# Shaping a minibinder against a pyridoxamine 5'-phosphate oxidase family protein

The target is an FMN-binding domain-containing protein of the pyridoxamine 5'-phosphate oxidase Alr4036 family, from Betaproteobacteria. The binder is a 64-residue minibinder. Every structure and binding effect here is a computational prediction, and none comes from experiment.

Target sequence: MKIHLQTPEEIRPQIWKELGRASLDRHHEWRTPVLASADADGLPDARTVVLRQVDAVAGRLTFYTDSRSPKVAQLQAQASAMLVFWSARLSWQLRLRVACSVITSGPEVDALWQGVKQSAAAGDYLSPLPPGAVLPSGSGTADAAEVKVPAPTHSFAVLRAQVLQMDWLELSRDGHRRAQLSASTWEWLTP

Starting design: SPQDEEDAAHERKLRSNLRGARSKLENADELGLSEAKRNAVRYYIEMLEEMLEELAEEMAARRQ

Computed backbone of the complex, before any changes:
């Protein structure tokens, strides 16, 4: 059913509902947004990340990552980042200005790792090679029959994104709409 | 069918989350949940219930 939203006060709750749905539905288009960050030289860098949890009351999103990934060092050096979501179903682009933190240890990380450890995704965080390591040309995949190295620790990390500002764009043949939303206020913008 | 297996897995995930959220709300006093936190859990429960209803409708429609 199409939702017809008239004001940013109606749009904001729907944005959070769609984000929450995406964290539970692998087929939701917003499950795999692009995360943009700044590298050590201040240049933009970006990659797709998978939305794992949504806390609408806190305004916070949770992703999993490899602690050795370049994005972790980038976000530890510059926590300000942008998330970009697109849904063809809603005809919505959502851009979130976020402040990111990376958590690599502690009770919460340990608890989440136990769940991931039991899943098909566990191997992503047990690889002897960090993300982005150069491989021999050919298949493009790491050797599954890897030489065993004593590496008892995992590289699983939790990425928390505190939402600071939302830029919402709706495309429509009857007229595009755009709004900027913060915690307590909003403005209509030109599309 | 692959679709039936996918639907079943999705339903199990939603129901598991729903049971956990309901339990959290039922034990809110023991867990020391603030009123704001209780409201967040109630909204999450509502969302899960809506997703389950939608999934059931989609599954029924595919049997037409």
């Amino acid at each position: 059913m199409k939702i017809h939203l008239q004001t940013p006060e109606e749009i904001r709750p729907q944005i959070w509902k769609e984000l929450g749905r995406a964290s539970l539905d692998r087929h939701h288009e917003w499950r795999t947004p692009v995360l943009a960050s700044a590298d050590a030289d201040g240049l933009p860098d970006a990659r797709t990340v998978v939305l794992r949890q949504v806390d609408a009351v806190a305004g916070r999103l949770t992703f999993y990552t490899d602690s050795r990934s370049p994005k972790v060092a980038q976000l530890q050096a510059q926590a300000s980042a942008m998330l970009v979501f697109w849904s063809a179903r809603l005809s919505w682009q959502l851009r979130l200005r976020v402040a990111c933190s990376v958590i690599t240890s502690g009770p919460e990380v340990d608890a989440l790792w136990q769940g991931v450890k039991q899943s098909a995704a566990a191997g992503d965080y047990l690889s002897p090679l960090p993300p982005g390591a150069v491989l021999p040309s050919g298949s493009g995949t790491a050797d599954a029959a890897e030489v065993k190295v004593p590496a008892p620790t995992h590289s699983f990390a939790v990425l928390r994104a505190q939402v600071l500002q939302m830029d919402w764009l709706e495309l429509s043949r009857d007229g595009h709409r755009r709004a900027q939303l913060s915690a307590s206020t909003w403005e209509w913008l030109t599309p | 069918s692959p679709q039936d297996e996918e639907d079943a897995a999705h339903e199990r995930k939603l129901r598991s989350n729903l049971r956990g959220a309901r339990s959290k709300l039922e034990n809110a006093d023991e867990l020391g949940l603030s009123e704001a936190k209780r409201n967040a859990v109630r909204y999450y429960i509502e969302m899960l219930e809506e997703m389950l209803e939608e999934l059931a409708e989609e599954m029924a429609a595919r049997r037409q």

The starting design lays two helices against the target. From helix 1, Glu6 meets target Arg26 and His27, His10 rests on target Asp25, and Lys13 and Leu14 lean on target Leu24. From helix 2, Tyr44, Met47, Leu48 and Met51 cover the target's Gly20, Arg21 and Leu24. Binder Glu50 and Glu54 form salt bridges with target Arg21, and Glu50 also pairs with target Lys17, while binder Ala40 sits against target Val57.

Each round mutates the template, meaning the best design so far, and is judged against it.

## Helix 2 and the target helix

Problem: Binder Tyr44 packs against target Leu24. What does Y44R do?

Solution: The mutation is predicted to be neutral, and the starting design remains the template. Arg44 only grazes Leu24, and binder Leu14 loses its contact there, but binder Tyr43 gains a hydrogen bond to the backbone of target Pro13. The gain and losses may roughly cancel.

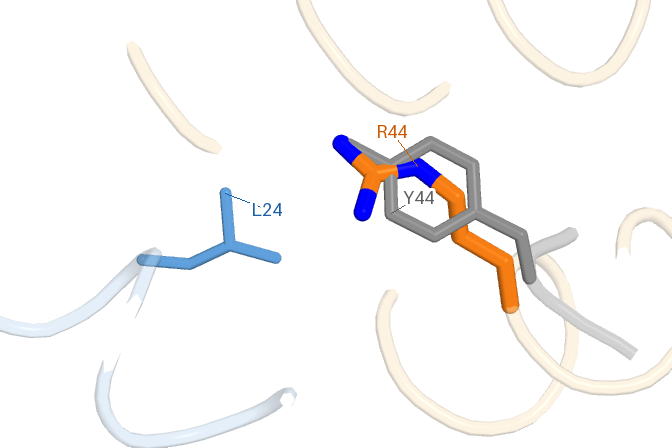
Y44R beside target Leu24, with the old side chain in gray, the new one in orange and the target in blue. These views use one predicted model apiece and draw its polar contacts as dashes; the description keeps to bonds found in a majority of the models.

Problem: Binder Glu50 forms salt bridges with target Lys17 and Arg21. How does E50L fare?

Solution: It is expected to reduce affinity and is dropped. The variant has no reliably placed binding pose, so its contacts cannot be read. Leucine cannot pair with either positive side chain, which is the likely cost.

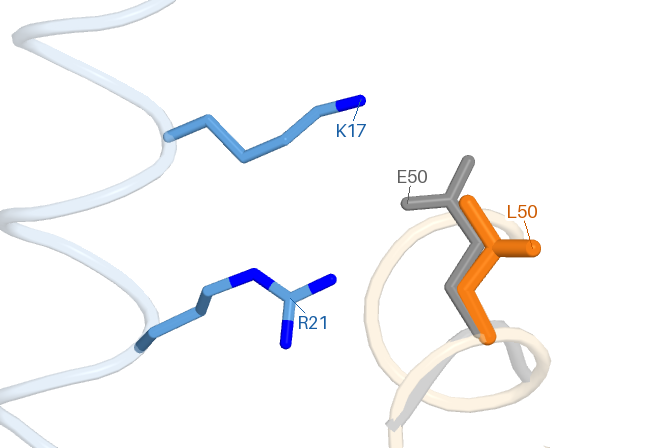
E50L, overlaid on the template's pose, with target Lys17 and Arg21.

Problem: Binder Tyr43 has no lasting contact with the target in the template. What follows from Y43M?

Solution: This mutation is predicted to be beneficial, and Met43 enters the template. It makes no lasting target contact either, but binder Met47, one helical turn away, now also packs against target Lys17. Exchanging a rigid ring for a flexible chain may let that neighbor settle more closely.

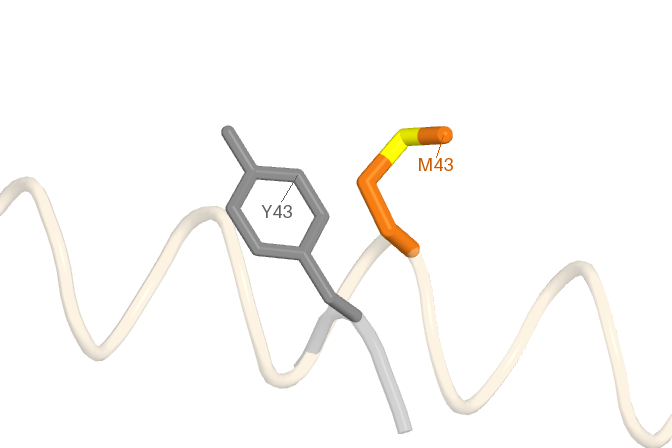
Y43M, with no target residue near enough to be drawn.

## Around target Leu24 and Val57

Problem: Binder Asn17 just brushes target Leu24, and binder Lys37 rests against target Val57. What is the effect of N17H+K37R?

Solution: The pair is expected to enhance affinity, and both mutations are carried forward. His17 packs against Leu24, while Arg37 keeps the Val57 contact and adds a salt bridge to target Asp55. A ring offers more packing surface than asparagine, and arginine's broad charged tip suits a carboxylate. Either could help, and this round cannot divide the credit.

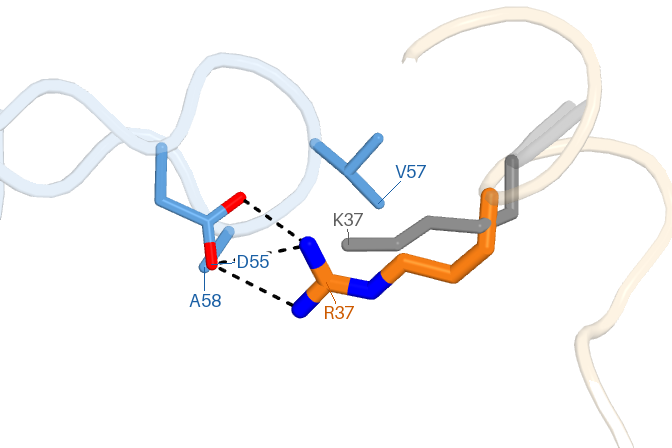
K37R with target Asp55, Val57 and Ala58.

Problem: Binder Met47 lies against target Gly20 and Arg21. What happens with M47S?

Solution: A large drop in affinity is predicted, so Met47 stays. The binder's placement becomes too uncertain to assign contacts. Glycine has no side chain and leaves room on the target helix that methionine can fill. Small, polar serine probably leaves that space empty.

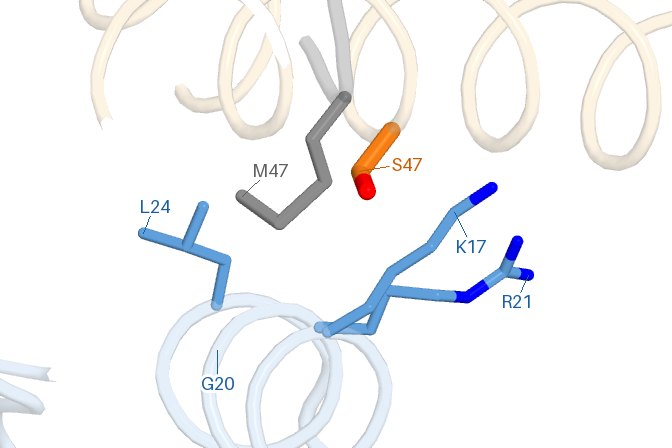
M47S with target Lys17, Gly20, Arg21 and Leu24.

Problem: Binder Lys13 packs against target Leu24, close to the like charge of target Arg31. How does K13T compare?

Solution: The mutation is predicted to be deleterious and is not kept. Thr13 has no persistent contact with the target. The packing supplied by lysine's long carbon chain seems to be worth more than any relief from charge repulsion.

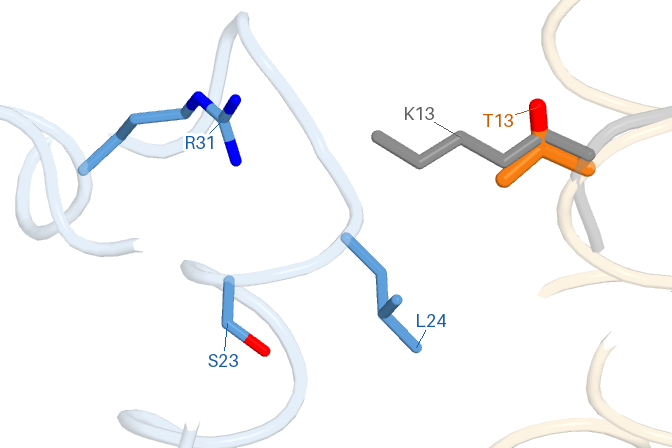
K13T with target Ser23, Leu24 and Arg31.

Problem: Binder His10 rests on target Asp25. What comes of H10F?

Solution: H10F is expected to enhance affinity greatly, and it joins the template. Phe10 still packs on Asp25, and binder Lys13 gains a hydrogen bond to the backbone of target Leu24. The larger, less polar ring may seat helix 1 better against this loop, bringing the lysine into position.

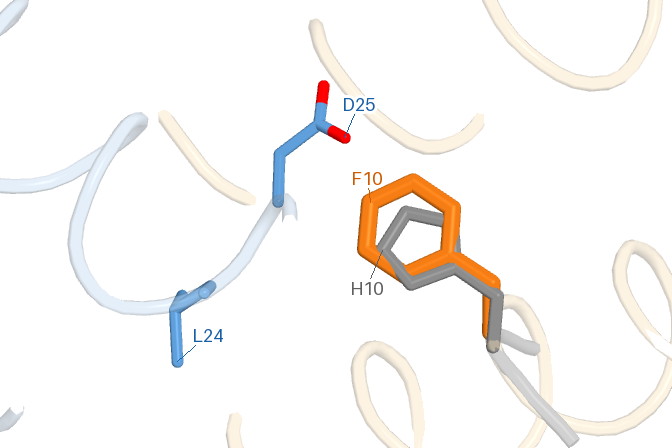
H10F with target Leu24 and Asp25.

## The binder's periphery

Problem: Binder Glu58, near the end of helix 2, holds no stable contact with the target. What does the charge reversal E58R do?

Solution: Predicted affinity is essentially unchanged, and the template keeps Glu58. Arg58 finds no steady partner either, so the charge here probably matters little to the interface.

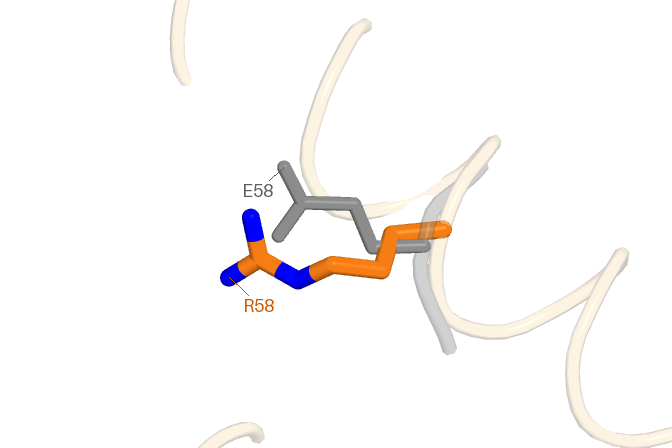
E58R, with no target residue within drawing range.

Problem: Binder Glu30, on helix 1, also lacks a regular target partner. How does E30R turn out?

Solution: The swap is predicted to be neutral and is left out. Arg30 likewise stays clear of the target, which presumably explains why its charge makes so little difference.

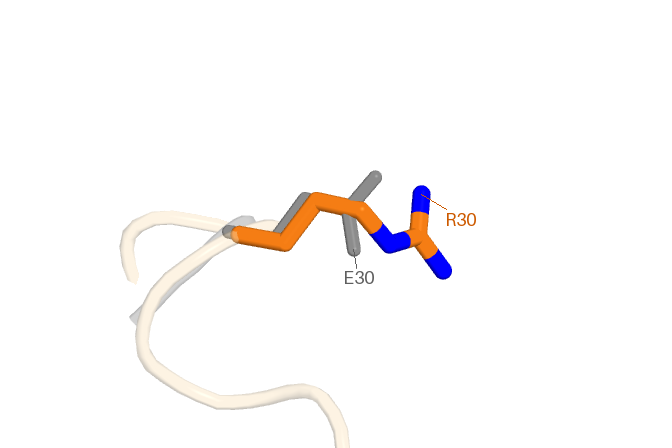
E30R, with no target residue close enough to show.

## Contacts along target Leu24, Asp25 and Asp55

Problem: Binder Lys13 packs on target Leu24 and hydrogen-bonds to its backbone, near target Arg31. Binder Arg37 pairs with target Asp55 and packs on Val57. What results from K13R+R37E?

Solution: Together they are expected to reduce affinity, and neither is adopted. Arg13 keeps the backbone hydrogen bond but loses the packing and no longer sits near Arg31. Glu37 gives up both of arginine's contacts and would be repelled by Asp55 if it came close. Both mutations remove interactions, so the loss cannot be assigned to just one.

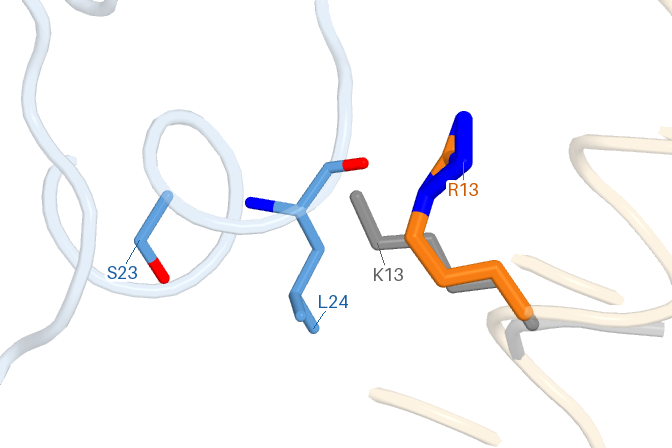
K13R with target Ser23 and Leu24.

Problem: Binder His17 packs against target Leu24. What is the effect of H17M?

Solution: The prediction is deleterious, and His17 remains. Met17 still packs on Leu24, and binder Phe10 now reaches it too, but binder Lys13 and Leu14 both lose their packing there. Lys13 also moves away from target Arg31. Methionine appears to rearrange helix 1 around the leucine at a net cost.

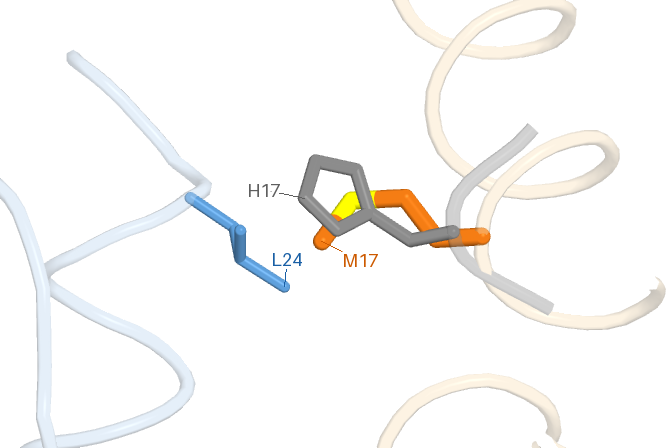
H17M beside target Leu24.

Problem: Binder Phe10 lies on target Asp25. How does F10L fare?

Solution: Lower affinity is expected, so the template is unchanged. Leu10 makes only glancing contact with target Leu24 and Asp25. It is nonpolar too, but probably too short to cover the surface that the ring does.

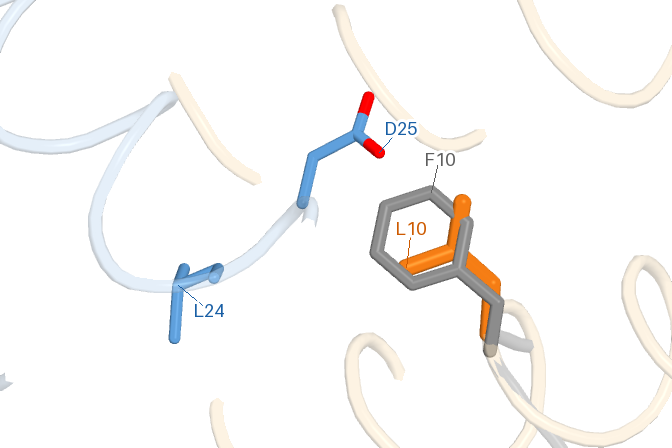
F10L with target Leu24 and Asp25.

Problem: What if the same binder ring on target Asp25 is exchanged for a flexible chain, in F10M?

Solution: F10M is predicted to be deleterious and is set aside. Met10 does pack on Asp25, so the contacts alone do not explain the result. A flat, rigid ring may fit better and give up less freedom of motion on binding.

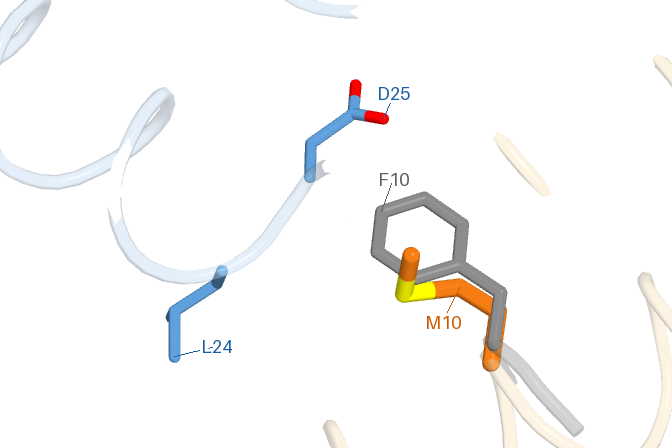
F10M with target Leu24 and Asp25.

Problem: Binder His17 packs on target Leu24, while binder Ala36 only skims target Val57. What does H17V+A36I do?

Solution: The combination is predicted to be neutral, and the template stands. The shorter Val17 hardly reaches Leu24, whereas the bulkier Ile36 packs against Val57. A loss at one site may offset a gain at the other, though neither mutation is tested alone.

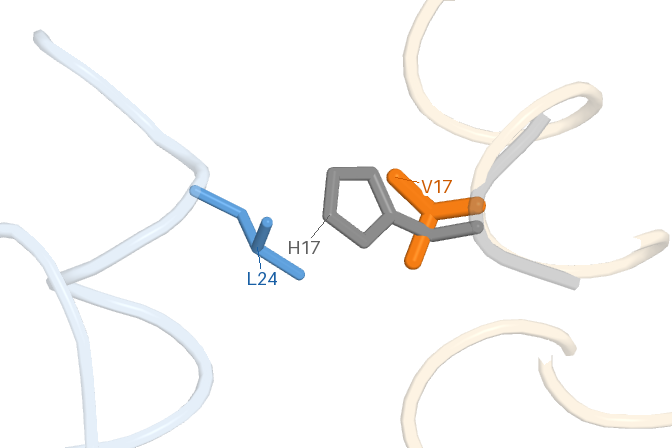
H17V beside target Leu24.

Problem: F10K puts a positive side chain where binder Phe10 packs on the negative target Asp25. What is the result?

Solution: It is expected to reduce affinity sharply, and Phe10 is retained. Lys10 does form a salt bridge with Asp25, but binder Lys13 loses its hydrogen bond to the target Leu24 backbone. An ion pair that competes with water is apparently a poor substitute for the ring's packing and the neighboring bond.

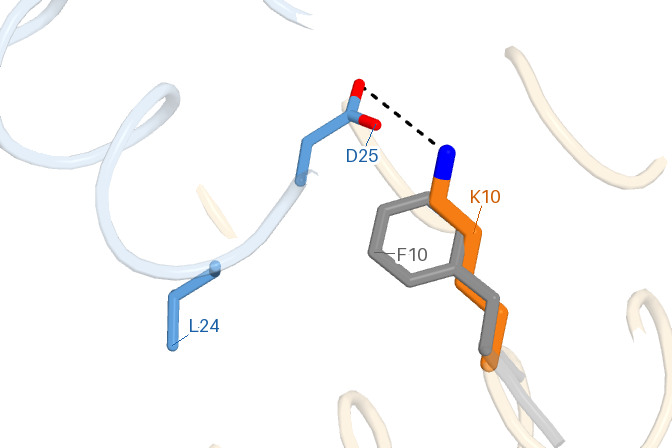
F10K with target Leu24 and Asp25.

## Helix 2 at target Asp55 and Gly20

Problem: Binder Arg37 bridges to target Asp55 and leans on target Val57. How does R37F compare?

Solution: The mutation is predicted to be deleterious, so Arg37 stays. Phe37 cannot form the salt bridge and scarcely meets Val57, and binder Tyr44 loses its packing on target Leu24. This single mutation suggests that arginine's charge and reach help hold helix 2 in place.

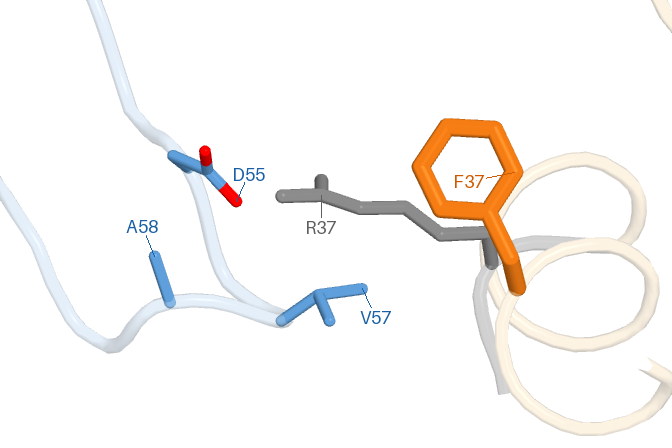
R37F with target Asp55, Val57 and Ala58.

Problem: Binder Met47 packs against target Lys17, Gly20 and Arg21. What happens with M47L?

Solution: A large loss of affinity is expected, and the mutation is discarded. Leu47 touches the same residues, so the contacts do not account for the drop. Given the serine result, the site may need methionine's long, unbranched shape as well as its nonpolar character.

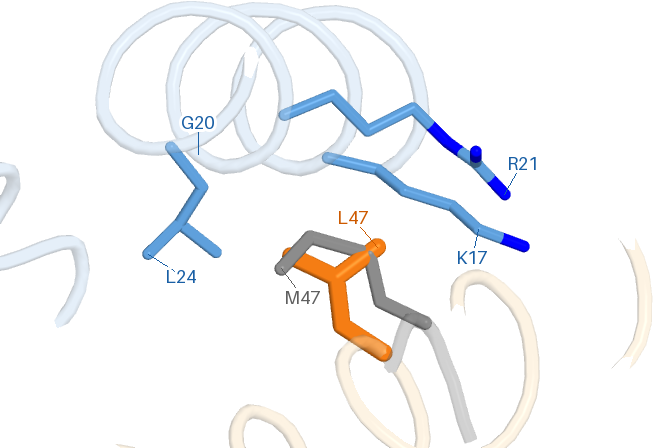
M47L with target Lys17, Gly20, Arg21 and Leu24.

## What the target wants from a binder

The best design carries H10F+N17H+K37R+Y43M and is expected to have much higher affinity than the starting design. Its interface is modelled with confidence.

Final design: SPQDEEDAAFERKLRSHLRGARSKLENADELGLSEARRNAVRMYIEMLEEMLEELAEEMAARRQ

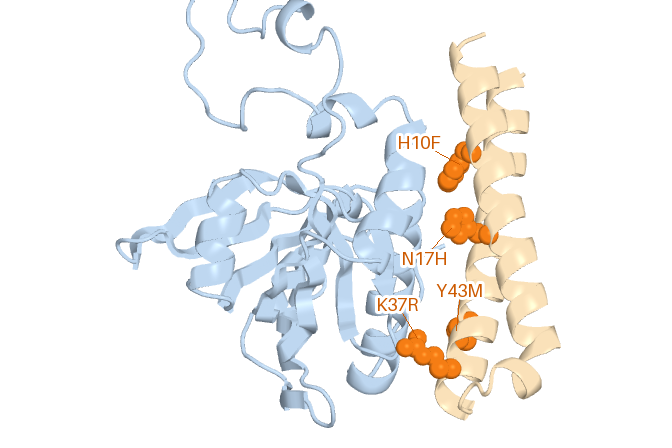
The final complex, with the target in pale blue, the binder in pale orange and the side chains that differ from the start as orange spheres.

The predictions favor close packing around target Leu24, supplied by binder Lys13, Leu14, His17, Tyr44 and Met51. Lysine is preferred to threonine at binder position 13, despite nearby target Arg31, and histidine to methionine at 17. Position 44 tolerates arginine. Methionine is favored over tyrosine at 43, apparently through an indirect effect.

Shape appears especially important at two binder positions. Position 10 favors phenylalanine against target Asp25, over histidine, leucine, methionine or lysine. Position 47 favors methionine across target Lys17, Gly20 and Arg21, with heavy predicted penalties for both serine and leucine.

Around this core, the predictions favor an acidic binder Glu50 facing target Lys17 and Arg21, and a long, basic binder Arg37 reaching target Asp55 and Val57. Binder Glu54 also pairs with target Arg21, and Glu6 hydrogen-bonds to target His27, though neither is varied. The changes to avoid are making position 37 or 50 nonpolar, trading the ring at 10 for a salt bridge, and shortening or branching the side chain at 47. Reversing the charge at binder position 30 or 58, away from the target, brings no predicted gain.